The target is an alpha/beta hydrolase from Vibrio anguillarum, and the sequence used here may be just one domain of it. The binding site is a largely hydrophobic patch formed by its C-terminal strand, neighbouring strands and an adjacent helix.

Target sequence: MSKDIVYKTIDGQDLKLNVYFPKASSAERPPLLIWIHGGAWKRGSKEAIETDNRRLLDSVLDQGYALAAVDYRLSGQASFPQPVIDINDAINFLHQRSDEYHFDAKQVVLMGRSAGGHLAGLIGTLNAHRELGFPFEPKYQVAAVV

Starting design, a 71-residue minibinder: SDLERELDRNGEAIRRDADGLRQLRVRRRRADGRPYYVATIRDRRGRVSPPAIILARRHLPLLRIAFDANP

This is the structural model for those sequences.
């Protein structure tokens, strides 16, 4: 696992992610799942995957996925659509480093609950409807929103 | 998997937890001739989750993982 990777610095704030890897090694790259924490837009962090969601983490890794738990700016520091842009930047960062981390980030799975689930759904929708002109540049495709 | 075979045969699959109080429902749909999958969870109080959307069959097992992780 790789913890506290900085994917963006904005206004003196480092935004970070953790990457978790399946134990079974193979020539095939594991698919990448992006986990987006909840917390009513006001609280929470990437650490919730380990503290509050350990069974989910273990099951996803056992199924052969790499998992990235991402931080994003909360409502005290940012307004819509800034959290969406942050998560997109995190996924683009990971896509660009797919060779380094040895996962497949061409088509990612988005997963979240509560506020994180709303963000996952929105990113999936904007990815499917790029004609809407939302100001982000996804370098990846979305294969699932769970 | 059994879920995939049932979806292929019926266009729909339903799974319940051990006490039968929660339900995972998966439906196969089409857009522009391409299959995709929509899944919901009905909780113990009868509330239905926002839909999960799966565009590639390889990710269907994540539905069971999410269902089991959130009793």
């Amino acid at each position: 696992m790789s913890k506290d990777i900085v994917y963006k610095t904005i206004d003196g704030q480092d935004l970070k992610l953790n990457v978790y890897f399946p134990k079974a090694s193979s020539a095939e790259r594991p698919p990448l799942l992006i986990w987006i924490h909840g917390g009513a837009w006001k609280r929470g962090s990437k650490e919730a995957i380990e503290t509050d969601n350990r069974r989910l983490l273990d099951s996803v890794l056992d199924q052969g996925y790499a998992l990235a738990a991402v931080d994003y700016r909360l409502s005290g520091q940012a307004s819509f659509p800034q959290p969406v842009i942050d998560i997109n930047d995190a996924i683009n960062f990971l896509h660009q480093r797919s060779d380094e981390y040895h996962f497949d980030a061409k088509q990612v799975v988005l997963m979240g609950r509560s506020a994180g689930g709303h963000l996952a759904g929105l990113i999936g929708t904007l990815n499917a409807h790029r004609e809407l002109g939302f100001p982000f540049e996804p370098k990846y495709q979305v294969a699932a929103v769970v | 998997s059994d879920l995939e075979r049932e979806l292929d045969r019926n266009g729909e699959a339903i799974r319940r937890d051990a006490d039968g109080l929660r339900q995972l429902r998966v439906r196969r749909r089409r857009a522009d001739g391409r299959p995709y999958y929509v899944a919901t969870i009905r909780d113990r109080r009868g509330r239905v989750s926002p839909p999960a959307i799966i565009l590639a069959r390889r990710h269907l097992p994540l539905l069971r993982i999410a269902f089991d992780a959130n009793p």

The binder begins with two footholds. Its fourth strand and the following loop make backbone hydrogen bonds to target Val145 and Ala143, while its second helix lays side chains across the patch. Every structure and outcome here is computed, so a change in binding is a forecast rather than a measurement. Each trial makes substitutions in the baseline, the best binder so far.

Trial 1. Binder Leu62, in the second helix, rests against target Leu33, Tyr65 and Val109. Is there any binding benefit from L62F?

Prediction: None; it is a large liability. The binder no longer has a reliable position on the target. Phenylalanine is hydrophobic too, so the trouble is probably its larger, rigid ring.

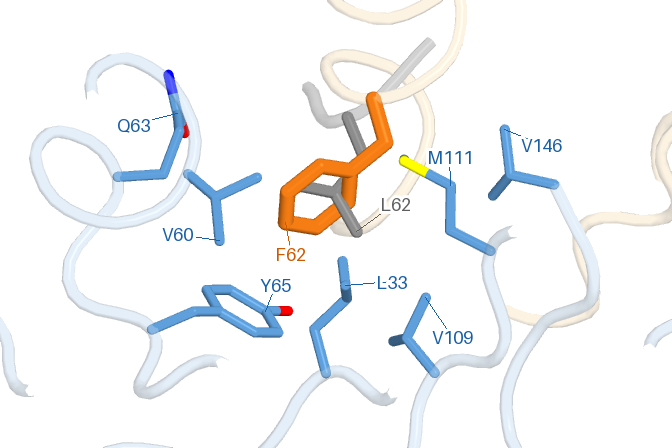
L62F is shown with the old side chain gray, the new one orange, and target residues, including Leu33, Tyr65 and Val109, blue. Throughout, dashed lines are the polar contacts of just the one model drawn; a bond that most other predictions lack is treated as absent in the text.

Trial 2. Binder Leu55, in the loop after the fourth strand, touches target Ala143 and shares a backbone hydrogen bond with it. Does binding rise after L55A?

Prediction: No, it stays about flat. The hydrogen bond survives, though the packing goes. Binder Ile54 gains target Ala144 and Val146, binder His59 gains target Pro31, and binder Leu62 loses target Val109. The leucine side chain seems dispensable, but the baseline stays.

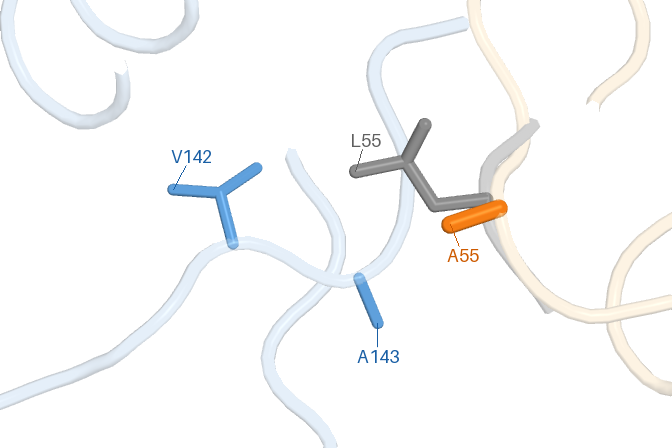
L55A appears beside target Val142 and Ala143.

Trial 3. In the second helix, binder His59 hydrogen-bonds to target Tyr65 and nestles against it, Val109, Ala143 and Ala144, while binder Ala69 touches target Leu56. Does the design bind better with H59R and A69M?

Prediction: No, far worse. No dependable complex emerges. Either longer side chain might crowd the helix, and their effects cannot be separated.

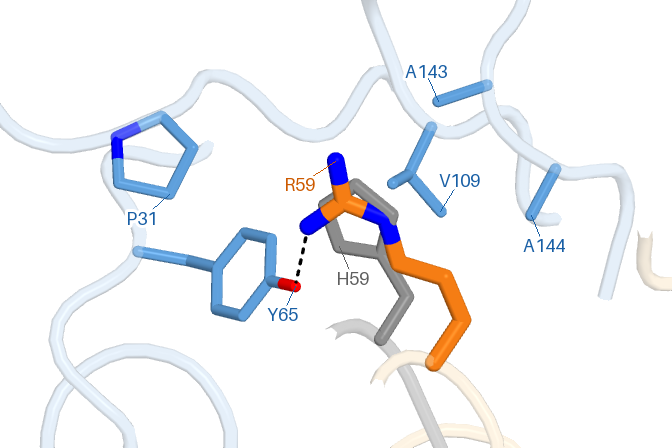
H59R is shown among target Tyr65, Val109 and Ala144.

Trial 4. Binder Ile53 pairs its backbone with target Val145, and binder His59 bonds to target Tyr65. I53F with H59M would impair recognition. True?

Prediction: True, severely. The binder's placement becomes uncertain. Methionine cannot reproduce histidine's hydrogen bonding, although the new ring on the strand may share the blame.

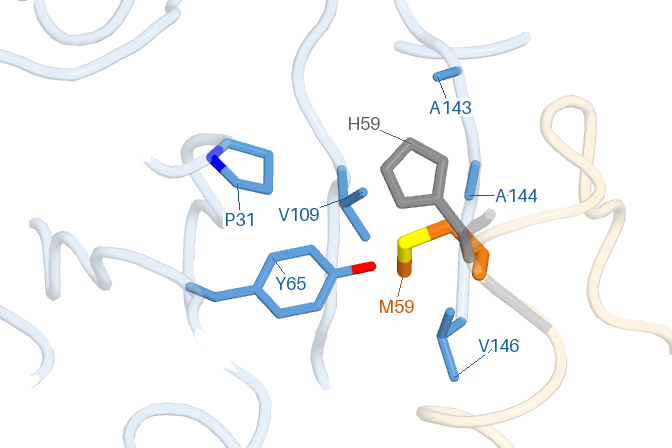
H59M is overlaid on the earlier pose, near target Tyr65, Val109 and Ala144.

Trial 5. Binder His59 has hydrophobic neighbours, target Val109 and Ala144, as well as its partner Tyr65. Is anything gained from H59L alone?

Prediction: Nothing; the cost is large, and no convincing bound arrangement remains. This isolates the position, suggesting that a greasy side chain cannot replace histidine's flat ring and hydrogen bond.

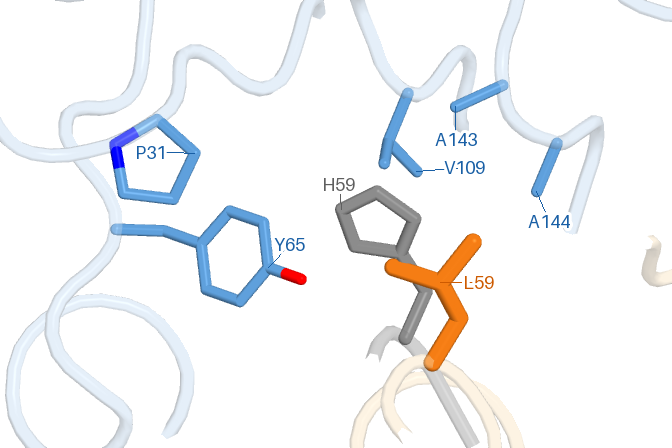
H59L is drawn with target Pro31, Tyr65 and Val109.

Trial 6. Binder Ala52, on the fourth strand, touches target Val146. Does binding increase after A52F?

Prediction: No, it falls sharply. The binder cannot be placed with confidence. Where a methyl group fits, a phenyl ring may keep the strands from pairing.

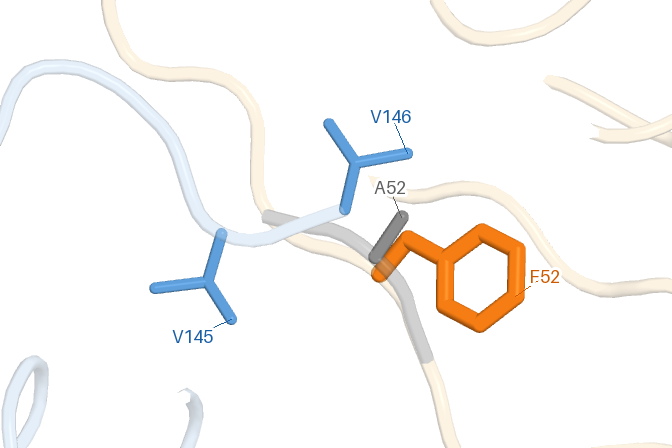
A52F appears next to target Val145 and Val146.

Trial 7. Binder His59 bonds to target Tyr65, and binder Pro61, in the same helix, leans on target Gln63. Is binding better with H59I and P61N?

Prediction: No, much worse. Again there is no trustworthy pose. That agrees with the other histidine replacements, though a contribution from asparagine cannot be excluded.

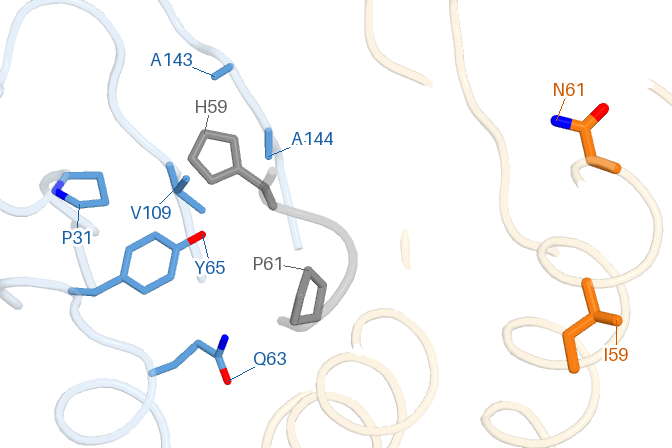
H59I and P61N are overlaid on the earlier pose, near target Gln63, Tyr65 and Val109.

Trial 8. Binder Ala52 touches target Val146, beside the backbone bond from binder Ile53 to target Val145. A52Y with I53L would impair recognition. True?

Prediction: True, greatly. The bound geometry is left unresolved. Tyrosine may crowd the site as phenylalanine seems to, and leucine generally favors strands less than isoleucine does.

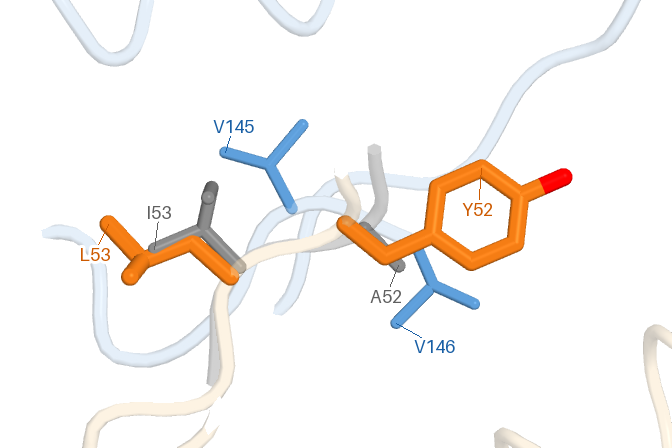
A52Y and I53L are shown with target Val145 and Val146.

Trial 9. Binder Leu55 meets target Ala143 through both packing and a backbone bond. Does binding benefit from L55K?

Prediction: Yes, by a large margin, and L55K enters the baseline. Lysine keeps both interactions. Binder His59 now touches target Pro31 and hydrogen-bonds to target Gln107, and binder Leu62 reaches target Val146. Perhaps lysine's hydrocarbon stem supplies the packing while its charged tip suits a water-facing loop, but the contacts do not clearly explain so large a gain.

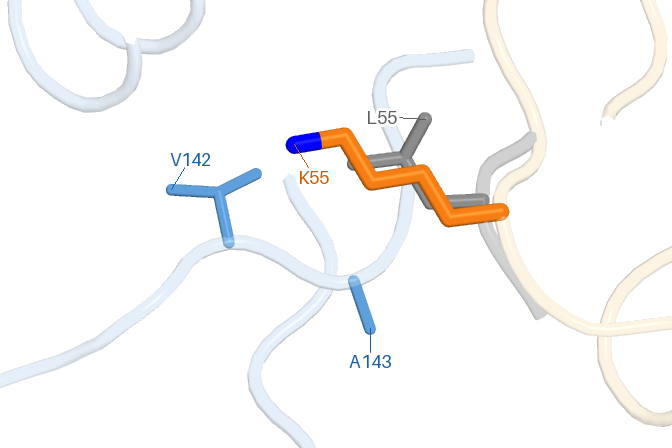
L55K appears beside target Val142 and Ala143.

Trial 10. Binder Ile53 pairs with target Val145, and binder Leu62 sits among target Leu33, Tyr65, Val109 and Val146. Does binding rise after I53W and L62Y?

Prediction: No, it drops steeply, leaving no reliable placement. An aromatic ring again looks too bulky for position 62, although tryptophan may do its own damage.

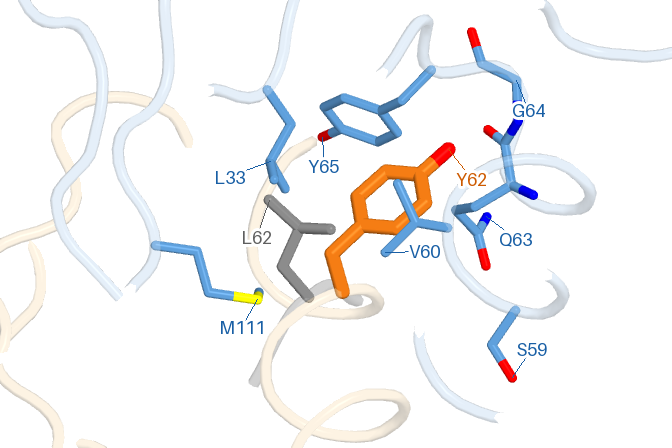
L62Y is overlaid on the earlier pose, near target Leu33, Val60 and Tyr65.

Trial 11. Binder Ile53 bonds to the backbone of target Val145, while binder Ile54 only grazes target Ala143, Ala144 and Val146. Does the design bind better with I53D and I54Y?

Prediction: No, far worse. The tyrosine meets target Ala144 and hydrogen-bonds to the Val145 backbone, but binder positions 52, 53 and 55 lose their hold. Aspartate, a poor strand former, may be undoing the pairing.

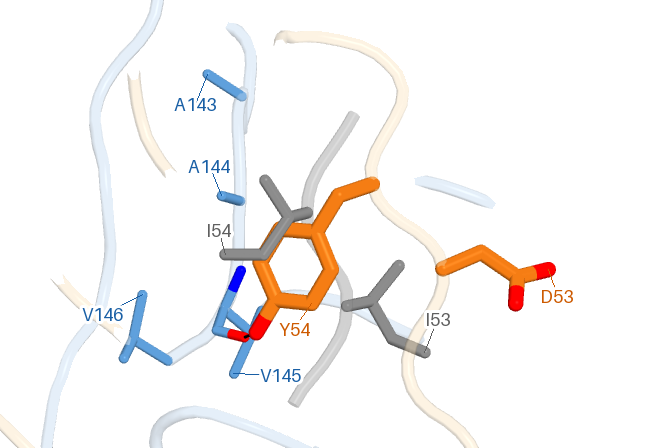
I53D and I54Y are drawn with target Ala143 through Val146.

Trial 12. Binder Gln23, on the second strand, has no lasting contact with the target. Q23E would impair recognition. True?

Prediction: Not true; recognition stays about steady. Glutamate makes no lasting contact either, so its charge is probably too distant to matter. The baseline keeps glutamine.

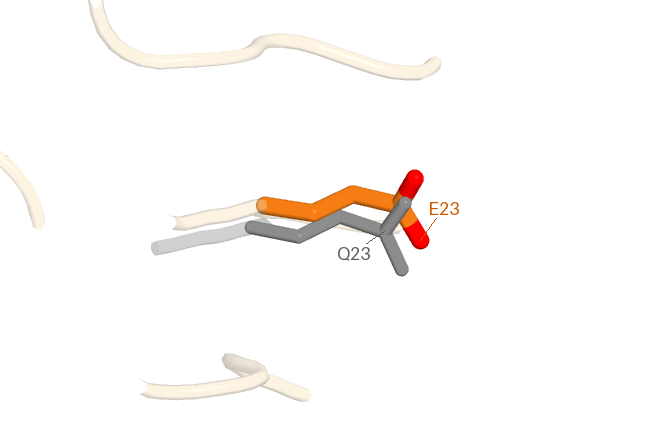
Q23E is shown with no target residue near enough to draw.

Trial 13. Binder Pro61 lies against target Gln63. Is there any advantage in P61K?

Prediction: No real benefit, no real harm. Lysine touches target Gln63 and Tyr65 and hydrogen-bonds to the Gln63 backbone, while binder His59 loses target Pro31 and Gln107. These changes may offset each other, and the substitution is not kept.

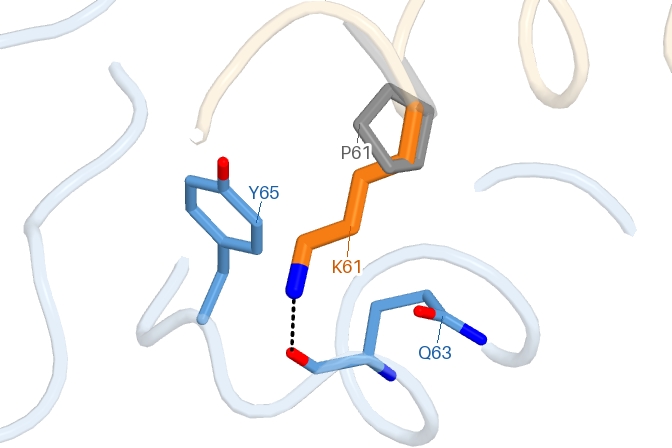
P61K appears beside target Gln63 and Tyr65.

Trial 14. In the second helix, binder Leu63 just brushes target Val146, and binder Ile65 contacts target Ser59, Val60 and Gln63. Does binding strengthen after L63F and I65M?

Prediction: No, it weakens greatly. Phenylalanine covers target Ala144 through Val146, methionine meets target Leu56 and Val60, and binder Arg58 engages target Gln63 and Tyr65. Yet binder Ala52 and Pro61 lose their packing, and binder Ile53 its backbone bond. The new contacts seem to come at the expense of strand pairing.

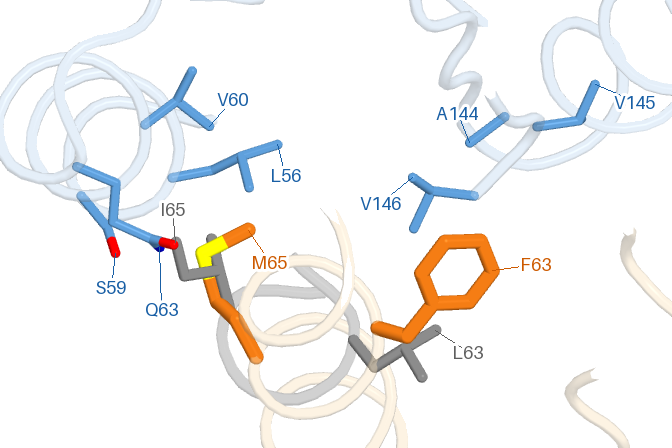
L63F and I65M are shown with target Leu56, Val60 and Ala144 through Val146.

Trial 15. Binder Ala52 touches target Val146, while binder Ala66, in the second helix, scarcely reaches target Met111 and Val146. Is binding better with A52S and A66V?

Prediction: Yes, better, and both join the baseline. Serine keeps the old contact, and valine settles against target Met111 and Val146. Binder His59 loses target Pro31 and Gln107, and binder Pro61 loses target Gln63. Valine plausibly fills a hydrophobic gap, but neither substitution is tested alone.

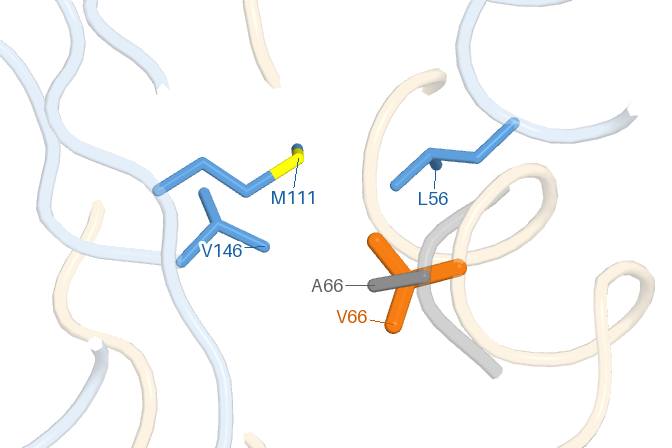
A66V is drawn with target Leu56, Met111 and Val146.

Trial 16. Binder Ile54, on the fourth strand, now rests on target Ala144 and Val146. I54P would impair recognition. True?

Prediction: True, badly. No credible docking remains. Proline lacks a backbone amide hydrogen and restricts the chain's angles, which probably distorts the strand.

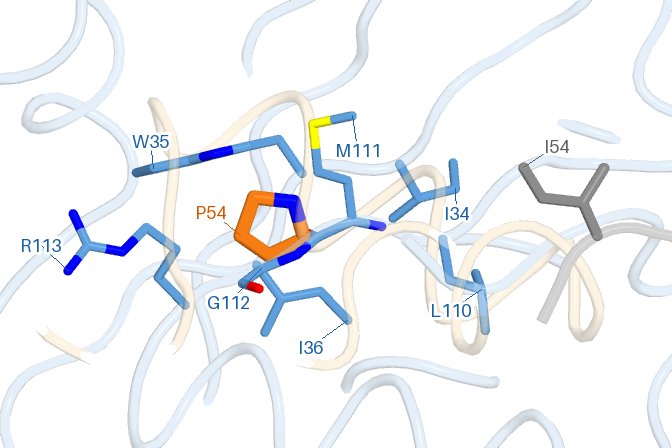
I54P is overlaid on the earlier pose, with target Ile34, Trp35 and Met111 among those drawn.

Trial 17. Binder Ala69, late in the second helix, touches target Leu56. Does A69Q bring any benefit?

Prediction: No benefit to speak of, and no harm. Glutamine contacts target Arg55 and hydrogen-bonds to target Ser59 and the Leu56 backbone, while binder Ser52 loses target Val146. The new bonds may merely replace bonds to water. Alanine stays.

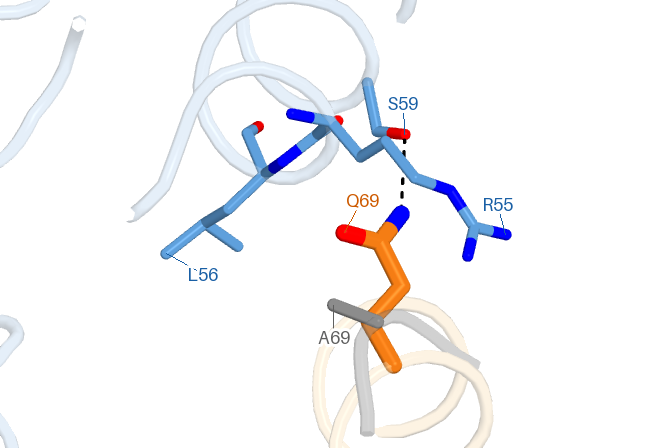
A69Q appears with target Arg55, Leu56 and Ser59.

Trial 18. Binder Ser52 contacts target Val146, whereas Pro71, at the binder's tail, has no steady partner. Does binding rise after S52E and P71N?

Prediction: No, it falls a long way. Glutamate loses that contact and only skims target Val145, and asparagine stays unengaged. A long, charged side chain beside the hydrophobic strand is the likelier cause, though it is not isolated.

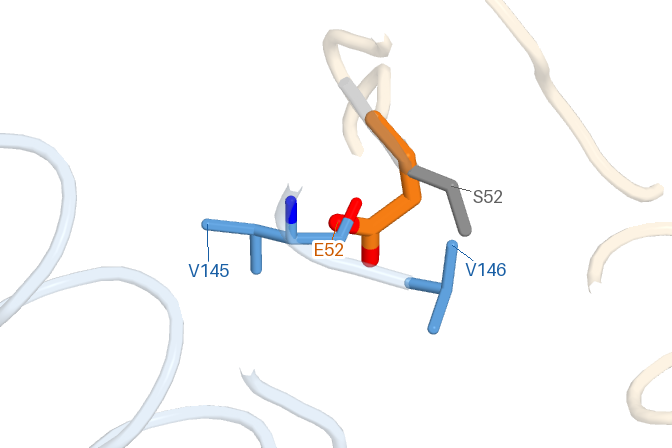
S52E is shown beside target Val145 and Val146.

Trial 19. Binder Ile54 lies on target Ala144 and Val146, and binder Leu62 on target Leu33, Tyr65, Val109 and Val146. Does the design bind better with I54K and L62V?

Prediction: No, much worse, with no dependable pose. Lysine may bring charge onto a nonpolar surface, and the shorter valine may leave a cavity.

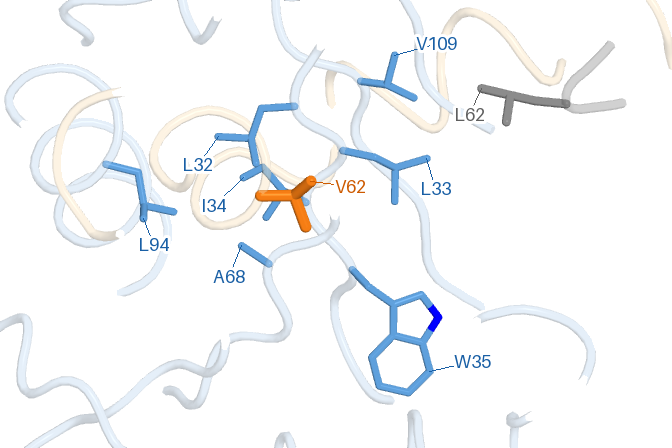
L62V is overlaid on the earlier pose, with target Leu33, Trp35 and Val109 among those drawn.

The best design overall carries A52S, L55K and A66V. It is predicted to bind far better than the start, with a confidently modelled interface.

Final sequence: SDLERELDRNGEAIRRDADGLRQLRVRRRRADGRPYYVATIRDRRGRVSPPSIIKARRHLPLLRIVFDANP

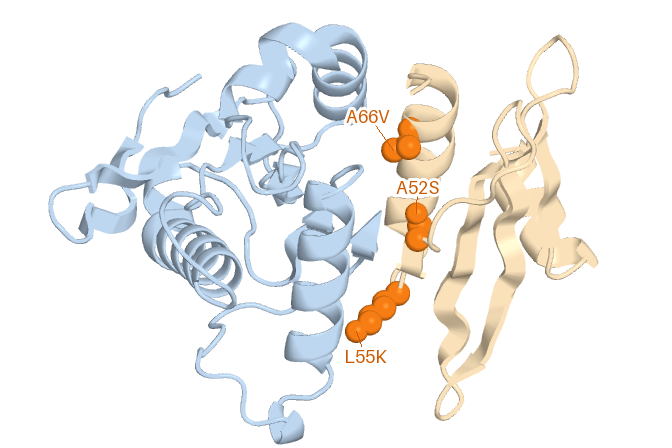
The final complex shows the target in pale blue and the binder in pale orange, with side chains changed from the start as orange spheres.

What, then, does this target want? The predictions favor a binder strand paired with its C-terminal stretch, through backbone bonds from binder Ile53 to target Val145 and from binder Lys55 to target Ala143. Along that segment they favor a small residue at 52, strand-forming isoleucines at 53 and 54, and lysine over leucine or alanine at 55.

On the binder's helix, they favor His59 bonded to target Tyr65, and moderately sized aliphatic side chains: Leu62 in the hydrophobic patch, Ile65 against the target's helix, and Val66, tested only alongside Ser52, against target Met111 and Val146. Binder positions 61 and 69 accept lysine and glutamine respectively, without predicted gain.

The predictions argue against replacing binder His59, placing aromatic rings at 52 or 62, putting proline in the pairing strand and, less certainly, adding charge at 52 through 54. Extra contacts do not appear to pay when the backbone pairing is lost.